# A nanobody against an ArsR-type helix-turn-helix protein

The target is an ArsR-type helix-turn-helix domain-containing protein, from a family best known for regulating transcription.

Target sequence: MLEALFGNSTIEKILFTLLVYGEGYALGIAKTFNAPVNRIQQQLRRLENGGIVASRLIGKVRIYSLNPRYPFLKELQAFLTKAYEFIPEKEKEAYYRKRTRPRRAGKPL

Starting nanobody: QVQLQESGGGLVQAGGSLRLSCAVSGITVSEANMYWYRQAPGKQRELVAIIFFEGDEVYADSAKGRFTISRDNTKNTVYLQMDNLKPEDTAVYYCNARRMGKRYWGQGTQVTVSS

Folding the sequences together gives this model.
């Protein structure tokens, strides 16, 4: 949808994930989109270097969000929110309203 | 309108266990990142645990190995199982959700751990 503007669809997926869920981490985003984790990490680093996203370490996991200090944060959020309305319903269900099945017991808990 | 209601707090002896619940309405817990925070008197609110929308769990160092975040999608409820409680776990515990650029907070539930 926004590839012409951002140059690739991976940036679009990251930004929608951070809009919808507030925070994300590279492996989780990679799993959601069935993408190589190094490609997600590369684009997250690009976005962080440009000041669009920020990260923090929680335990051993690096967590990313839209940067509250980004000068155009409100405008970016408004744009992404509008663009989200035009995402096909089956894509929203696959990536942005994903539901998990009840976990099958494989080990004692 | 989104509402989060915590329950399950109370007074417990050190070494004991509690299970906190967060009943959620207005959003679906599997479509949001869900958080437990806590705030002790005179301290800043601090993260305890995250359950991401896809089900992965992340814990602050203070909670790791003792606390377990989980959810029941059919009841639209998030839980915090707290084991081997210590007096330093005494705080108000808050449920929090993030979705579509907004944060939603519960009113909190008091947990008091006596020595």
């Amino acid at each position: 949808m926004l590839e012409a503007l951002f140059g690739n669809s991976t940036i679009e997926k990251i930004l929608f994930t951070l809009l919808v869920y507030g925070e994300g981490y590279a492996l989780g985003i990679a799993k959601t989109f069935n993408a190589p984790v190094n490609r997600i990490q590369q684009q997250l680093r690009r976005l962080e270097n440009g000041g669009i996203v920020a990260s923090r370490l929680i335990g051993k996991v690096r967590i990313y969000s839209l940067n509250p200090r980004y000068p155009f944060l409100k405008e970016l959020q408004a744009f992404l929110t509008k663009a989200y309305e035009f995402i096909p319903e089956k894509e929203k269900e696959a990536y942005y309203r994903k539901r998990t099945r009840p976990r099958r017991a494989g080990k004692p808990l | 309108q989104v509402q989060l209601q915590e329950s399950g707090g109370g007074l417990v002896q050190a070494g004991g266990s509690l299970r906190l619940s967060c009943a959620v309405s207005g959003i679906t817990v599997s479509e949001a990142n869900m958080y437990w925070y806590r705030q002790a008197p005179g301290k800043q609110r601090e993260l305890v645990a995250i359950i991401f929308f896809e089900g992965d769990e992340v814990y602050a160092d203070s909670a790791k190995g003792r606390f377990t975040i989980s959810r029941d999608n059919t009841k639209n409820t998030v839980y915090l199982q707290m084991d081997n409680l210590k007096p330093e776990d005494t705080a108000v515990y808050y449920c929090n959700a993030r979705r579509m650029g907004k944060r939603y907070w519960g009113q909190g539930t008091q947990v008091t751990v006596s020595s």

Both chains are numbered sequentially, with no antibody numbering scheme. The site centers on the target's Leu19 to Tyr25, where a helix runs into a loop. Beside it lie a hydrophobic patch (Ile58, Val61, Ile63), a helix bearing Gln77 and Tyr84, and the largely basic stretch from Tyr96 to Thr100.

Every structure and binding outcome here is a computed prediction, not an assay result. Swaps are always in the binder, and each trial is compared with the reference, the best design so far.

## Binder position 35 and target Glu23

Trial 1. With Y35F, predicted association with the target deteriorates sharply. The binder's Tyr35, at the end of CDR1, lies against target Glu23 and hydrogen-bonds to it. Phenylalanine keeps the contact but lacks the hydroxyl, probably leaving the carboxylate covered by a ring that cannot satisfy it.

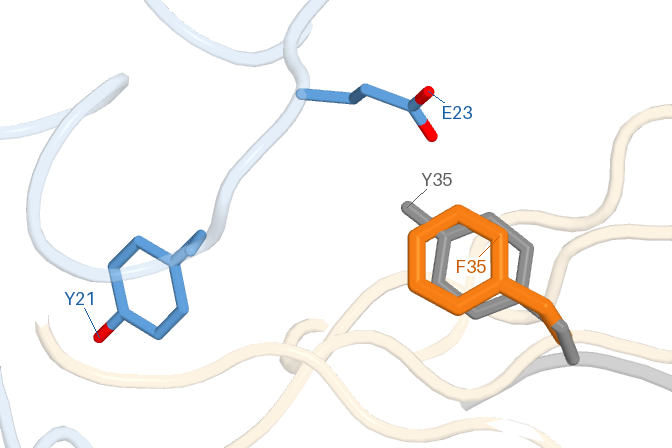
Y35F near target Tyr21 and Glu23, with the old side chain in gray, the new one in orange and target residues in blue. Here and below, any dashes link polar atoms that lie close in one sampled model; the text counts only contacts that most of the models share.

Trial 2. The Y35A variant, set against the reference, is predicted to be a weaker binder. Alanine loses Glu23 altogether, while binder Asn33 settles against target Tyr21. The loss is smaller than with phenylalanine, perhaps because an open space lets water reach the acid.

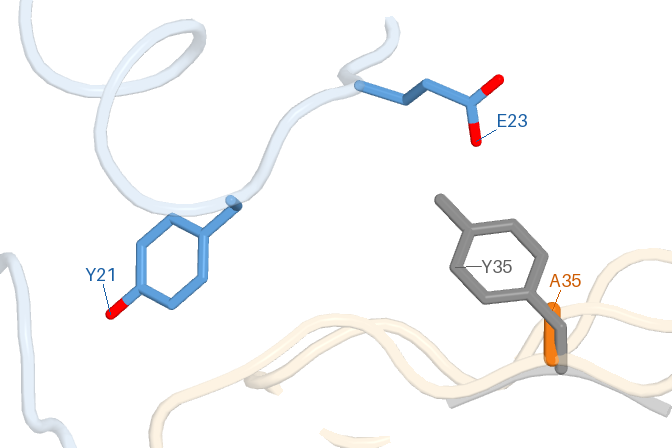
Y35A with target Tyr21 and Glu23.

Trial 3. Flag on Y35S: predicted affinity loss. Serine has a hydroxyl but makes no lasting target contact. Binder Asn33 and Phe52 gain contacts with target Tyr21 and Glu23 respectively, and the hydrogen bond from binder Arg71 to target Thr100 goes. The position apparently needs tyrosine's reach as well as its hydroxyl.

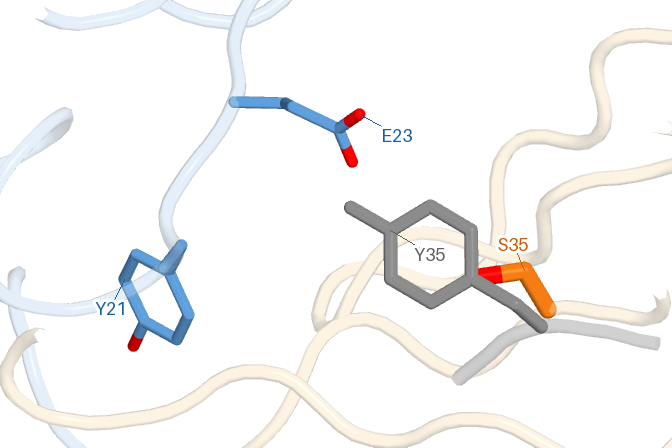
Y35S beside target Tyr21 and Glu23.

## The CDR3 and CDR2 contact patches

Trial 4. Carrying R99S, the binder is expected to attach less firmly. Its CDR3 Arg99 hydrogen-bonds to the backbone of target Tyr96, whereas serine only grazes target Val20. Binder Glu54 gains contact with target Gly28, but binder Arg98 stops nestling against Glu23 and the Arg71 bond drops out. A long donor side chain seems necessary to reach that backbone.

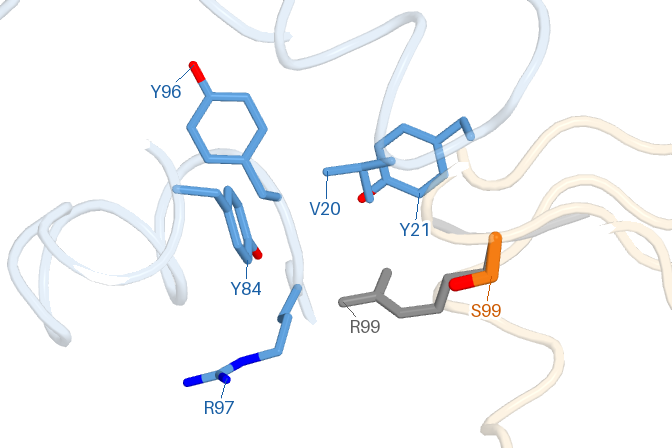
R99S among target Val20, Tyr84, Tyr96 and Arg97.

Trial 5. The model suggests that I50T leaves affinity lower than before. Ile50, in the binder's CDR2, only brushes target Glu23 and Ile58, and threonine keeps neither contact. Binder Arg98 again loses its close fit against Glu23, so the isoleucine may support the residues around it.

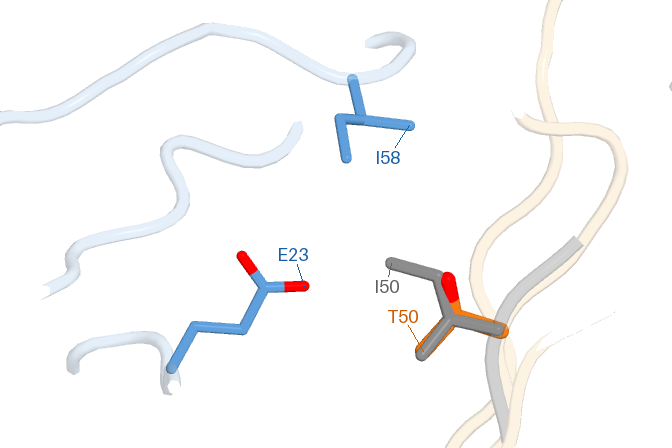
I50T with target Glu23 and Ile58.

Trial 6. The modeled complex suggests that F52Y greatly loosens binding. The binder's Phe52 rests on target Tyr25 and Ile63, and tyrosine keeps these contacts while adding Glu23. However, binder Arg98 loses its packing against Glu23, and binder Arg99 comes close to the like-charged target Arg97. The hydroxyl may crowd this spot, though the contacts hardly explain so large a drop.

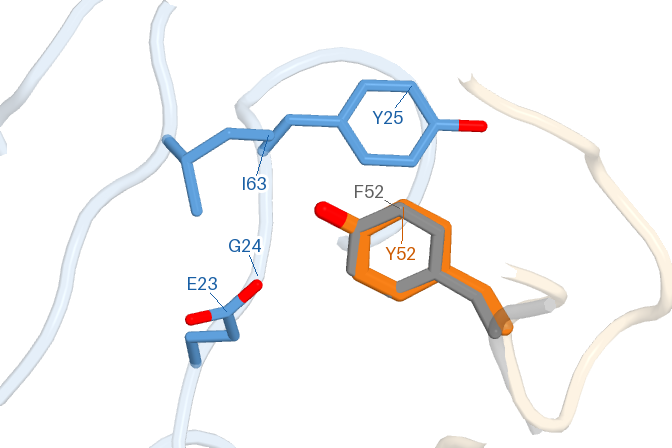
F52Y against target Glu23, Gly24, Tyr25 and Ile63.

Trial 7. With M100L, predicted association seems to hold. Like methionine, leucine at this CDR3 position sits against target Val20 and Tyr84 and keeps the backbone hydrogen bond to Val20. The backbone bond to target Leu19 and the binder's Arg71 bond go without evident cost. Either hydrophobic side chain appears to serve.

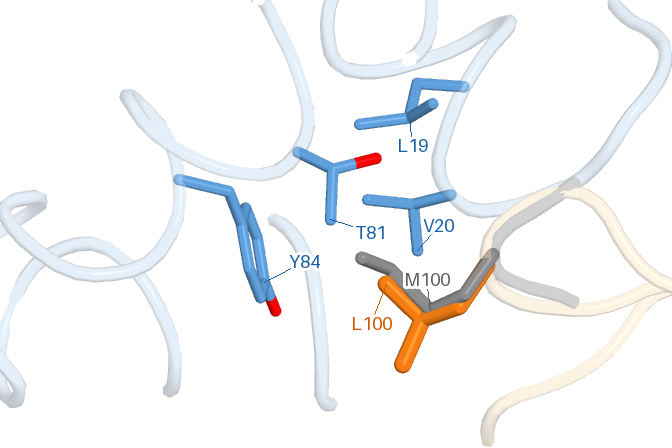
M100L near target Leu19, Val20, Thr81 and Tyr84.

Trial 8. The T28I/V58I variant is predicted to bind about as well as the reference. In CDR1, Thr28 has no stable target contact and isoleucine only skims target Arg99. In CDR2, isoleucine covers target Ile58 and Val61 just as valine does, so the extra carbon finds no new partner.

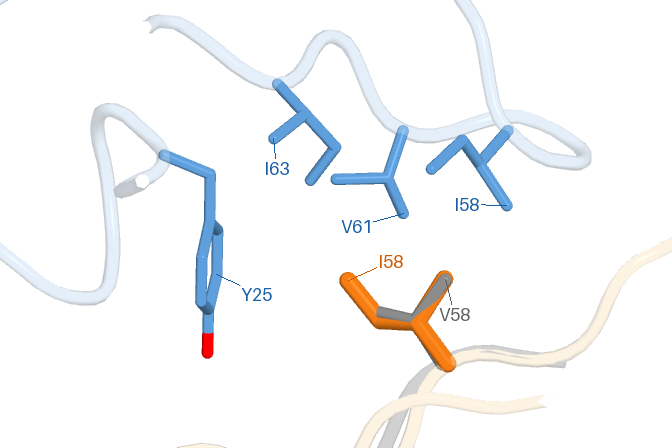
V58I beside target Tyr25, Ile58, Val61 and Ile63.

Trial 9. Flag on Y35D/R99W: large predicted affinity loss. Aspartate replaces the hydrogen bond to target Glu23 with a nearby negative charge. Tryptophan lies against target Val20 and Arg97 but gives up the Tyr96 backbone bond, and binder Arg71 lets go of Thr100. Both positions have proved sensitive alone, so the blame cannot be divided.

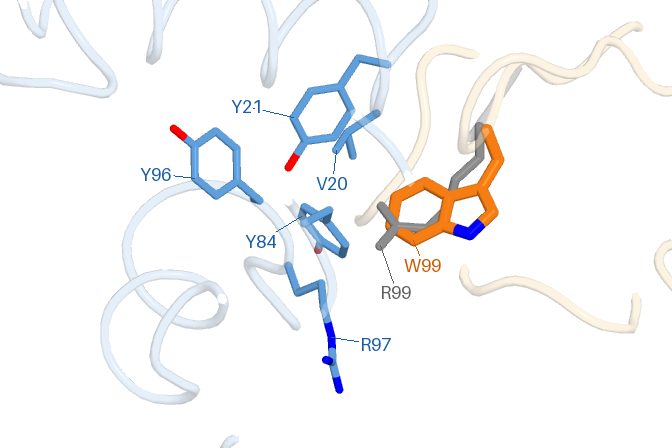
R99W among target Val20, Tyr84, Tyr96 and Arg97.

## CDR1 and the CDR2 turn

Trial 10. Carrying S30F/E54R, the binder is expected to attach with about equal firmness. Its Ser30 lightly touches target Lys98 and Arg99, and phenylalanine finds no lasting partner. Its Glu54 grazes target Tyr25, Gly28 and Thr100, while arginine leans on Gly28 and Lys31. The Arg71 bond is lost. Tolerance of such different side chains suggests that both positions are peripheral.

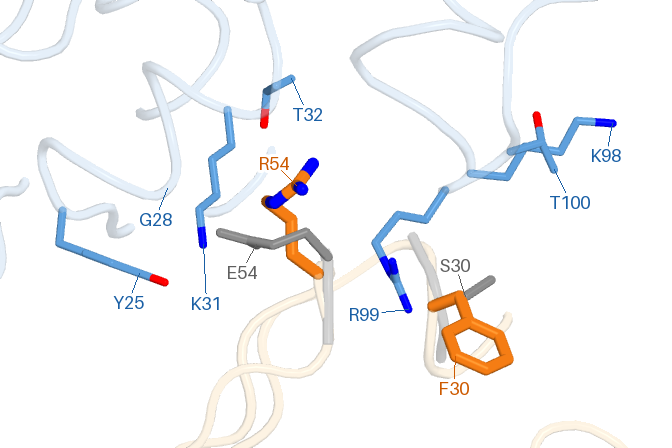
S30F/E54R with target Tyr25, Gly28, Lys31, Lys98 and Arg99.

Trial 11. The model suggests that S30V/N33W leaves affinity far lower than before. Valine keeps serine's faint contacts. Binder Asn33 hydrogen-bonds to the backbone of target Tyr21 and Glu23, and tryptophan instead presses against Tyr21, Glu23 and Gly24. The binder shifts on the target, losing its Glu31 contact with Arg97, its Arg99 bond to Tyr96 and its Arg71 bond. The bulky ring is the likelier cause, although this pair does not isolate it.

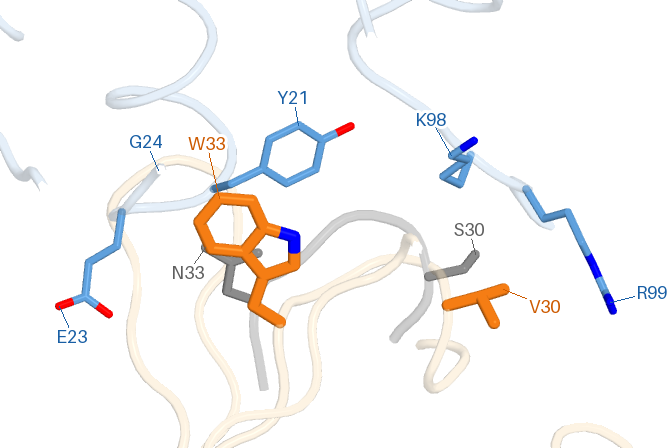
S30V/N33W near target Tyr21, Glu23, Gly24, Lys98 and Arg99.

Trial 12. The modeled complex suggests that N33P loosens binding substantially. Proline touches target Tyr21 but cannot donate asparagine's hydrogen bonds. The binder's Glu31 and Arg99 again lose their hold on target Arg97 and Tyr96. Binder Met100 gains contact with Leu19, while binder Arg103 approaches the like-charged target Arg56. Asn33 thus seems to help position its neighbors.

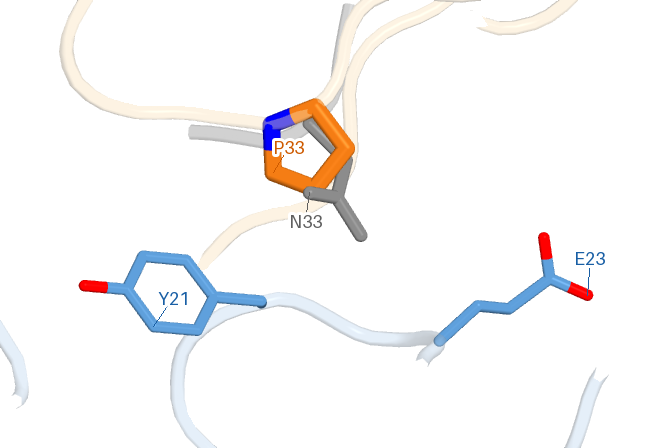
N33P with target Tyr21 and Glu23.

Trial 13. With E54G, predicted association stays about level. Glycine gives up glutamate's glancing contacts, and binder Lys64 comes near target Lys60, a like charge. The glutamate appears to contribute little.

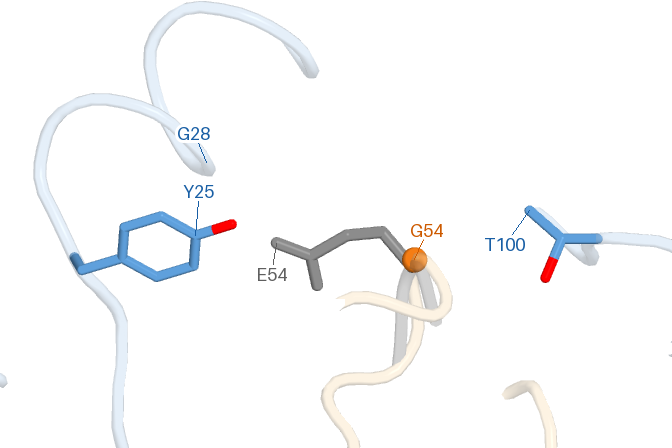
E54G near target Tyr25, Gly28 and Thr100.

Trial 14. The N33S variant is a weaker predicted binder than the reference. Serine retains the bond to the target's Tyr21 backbone but loses the one to Glu23, which binder Phe52 now touches. Keeping part of asparagine's bonding plausibly explains why it costs less than proline.

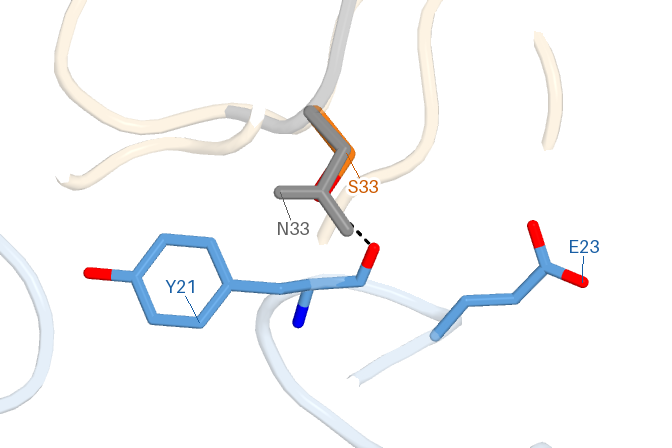
N33S beside target Tyr21 and Glu23.

## Around target Tyr21, Tyr25 and Leu19

Trial 15. Flag on F53H: predicted affinity gain. Histidine at this CDR2 position lies against target Tyr21, as phenylalanine does, and the binder's Arg71 bond to Thr100 is lost. A smaller, more polar ring may suit the surroundings, but the contacts do not explain the gain. F53H becomes the reference.

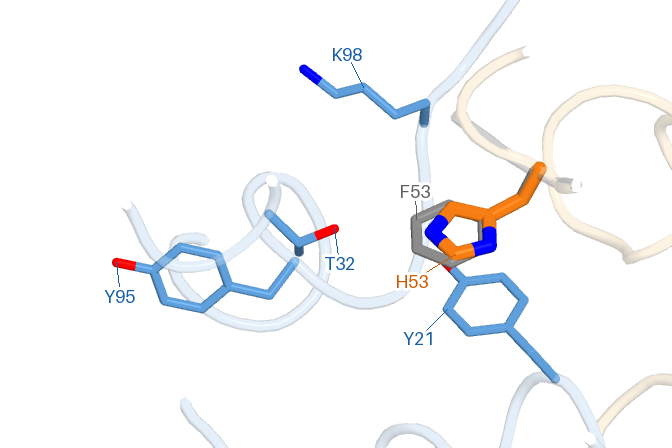
F53H among target Tyr21, Thr32, Tyr95 and Lys98.

Trial 16. Carrying E31D, the binder is expected to attach about as firmly as the new reference. Its Glu31 now rests on target Arg97 and Lys98. Aspartate keeps Arg97 and hydrogen-bonds to the Lys98 backbone. Binder Tyr35 and Arg98 lose their packing against Glu23, and binder Gly101 loses its backbone bond to Leu19. These changes may cancel, and the swap is not kept.

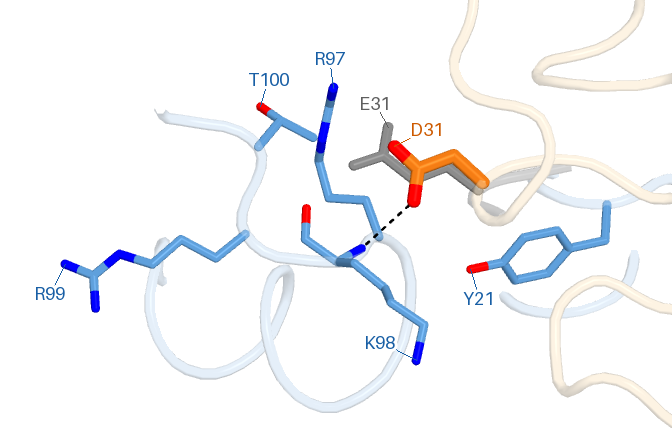
E31D near target Arg97, Lys98 and Arg99.

Trial 17. The model suggests that E54D/G101L leaves affinity higher than before. The shorter aspartate hydrogen-bonds to target Tyr25, which glutamate only brushes. In CDR3, leucine trades glycine's backbone bond to target Leu19 for side-chain contact with Leu19 and Gln77. The new bond, the added hydrophobic cover or both could be responsible. Both swaps join F53H in the reference.

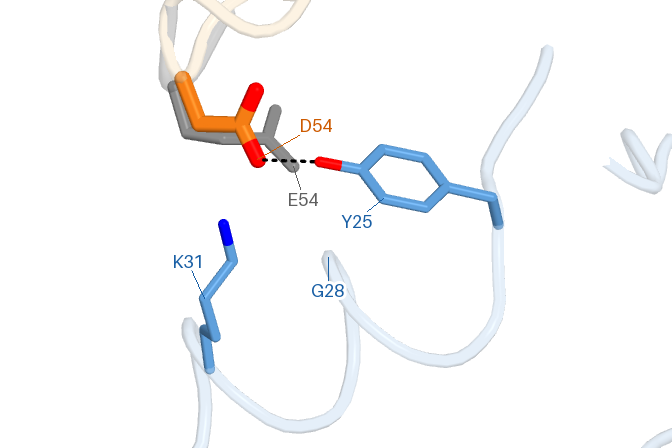
E54D with target Tyr25, Gly28 and Lys31.

Trial 18. The modeled complex suggests that D56F, versus the reference, tightens binding. The binder's Asp56 touches and hydrogen-bonds to target Tyr25 and forms a salt bridge with Lys31. Phenylalanine gives up those polar bonds and lies across Tyr25 and Val61. Binder Phe52 gains contact with Glu23 and Gly24, Asp54 fits more closely against Tyr25, and the Lys64 approach to target Lys60 disappears. Extending the hydrophobic patch probably outweighs the salt bridge, especially with Asp54 still bonding to Tyr25. The swap is kept.

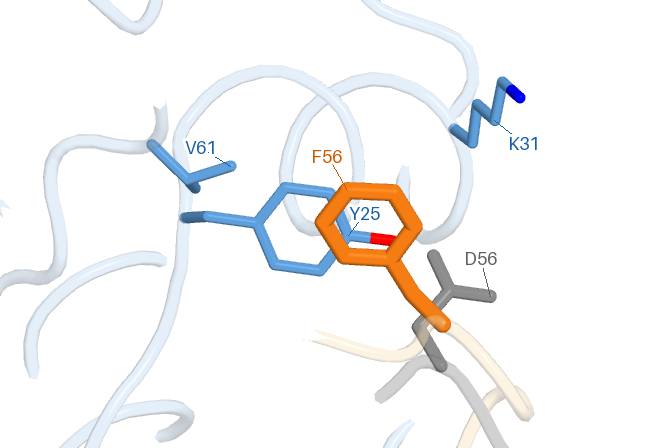
D56F beside target Tyr25, Lys31 and Val61.

## The complete interface

The best design overall carries F53H/E54D/D56F/G101L. It is predicted to bind far more strongly than the starting nanobody, with a confidently modeled interface.

Final sequence: QVQLQESGGGLVQAGGSLRLSCAVSGITVSEANMYWYRQAPGKQRELVAIIFHDGFEVYADSAKGRFTISRDNTKNTVYLQMDNLKPEDTAVYYCNARRMLKRYWGQGTQVTVSS

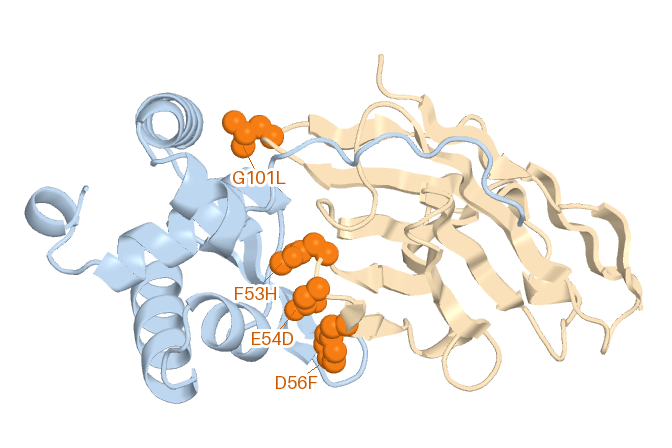
The whole final complex, with the target in pale blue, the binder in pale orange and side chains that differ from the start as orange spheres.

## What this target wants

The predictions favor a precise polar center. The binder's Tyr35 hydrogen-bonds to target Glu23, its Arg98 forms a salt bridge with the same acid, and its Asn33 bonds to the backbone of Tyr21 and Glu23. Binder Arg99 supplies a long donor to the target's Tyr96 backbone. Every replacement tried at 33, 35 or 99 lowers predicted affinity, alone or in a pair, even when it offers new packing.

Around that center, the predictions favor hydrophobic cover. On the target's Tyr25, Ile58, Val61 and Ile63 patch, this means binder Phe52, Phe56 and valine or isoleucine at 58, with Ile50 nearby. Methionine or leucine at binder position 100 suits target Val20 and Tyr84. Histidine is preferred to phenylalanine at 53, and Asp54 and Leu101 are supported only as a pair.

Binder positions 28, 30 and 54 appear tolerant, either acid serves at 31, and the Arg71 bond looks dispensable. The predictions argue against adding a hydroxyl at 52, putting threonine at 50, placing proline or bulk at 33, and leaving target Glu23 facing a bare ring or another acid at 35.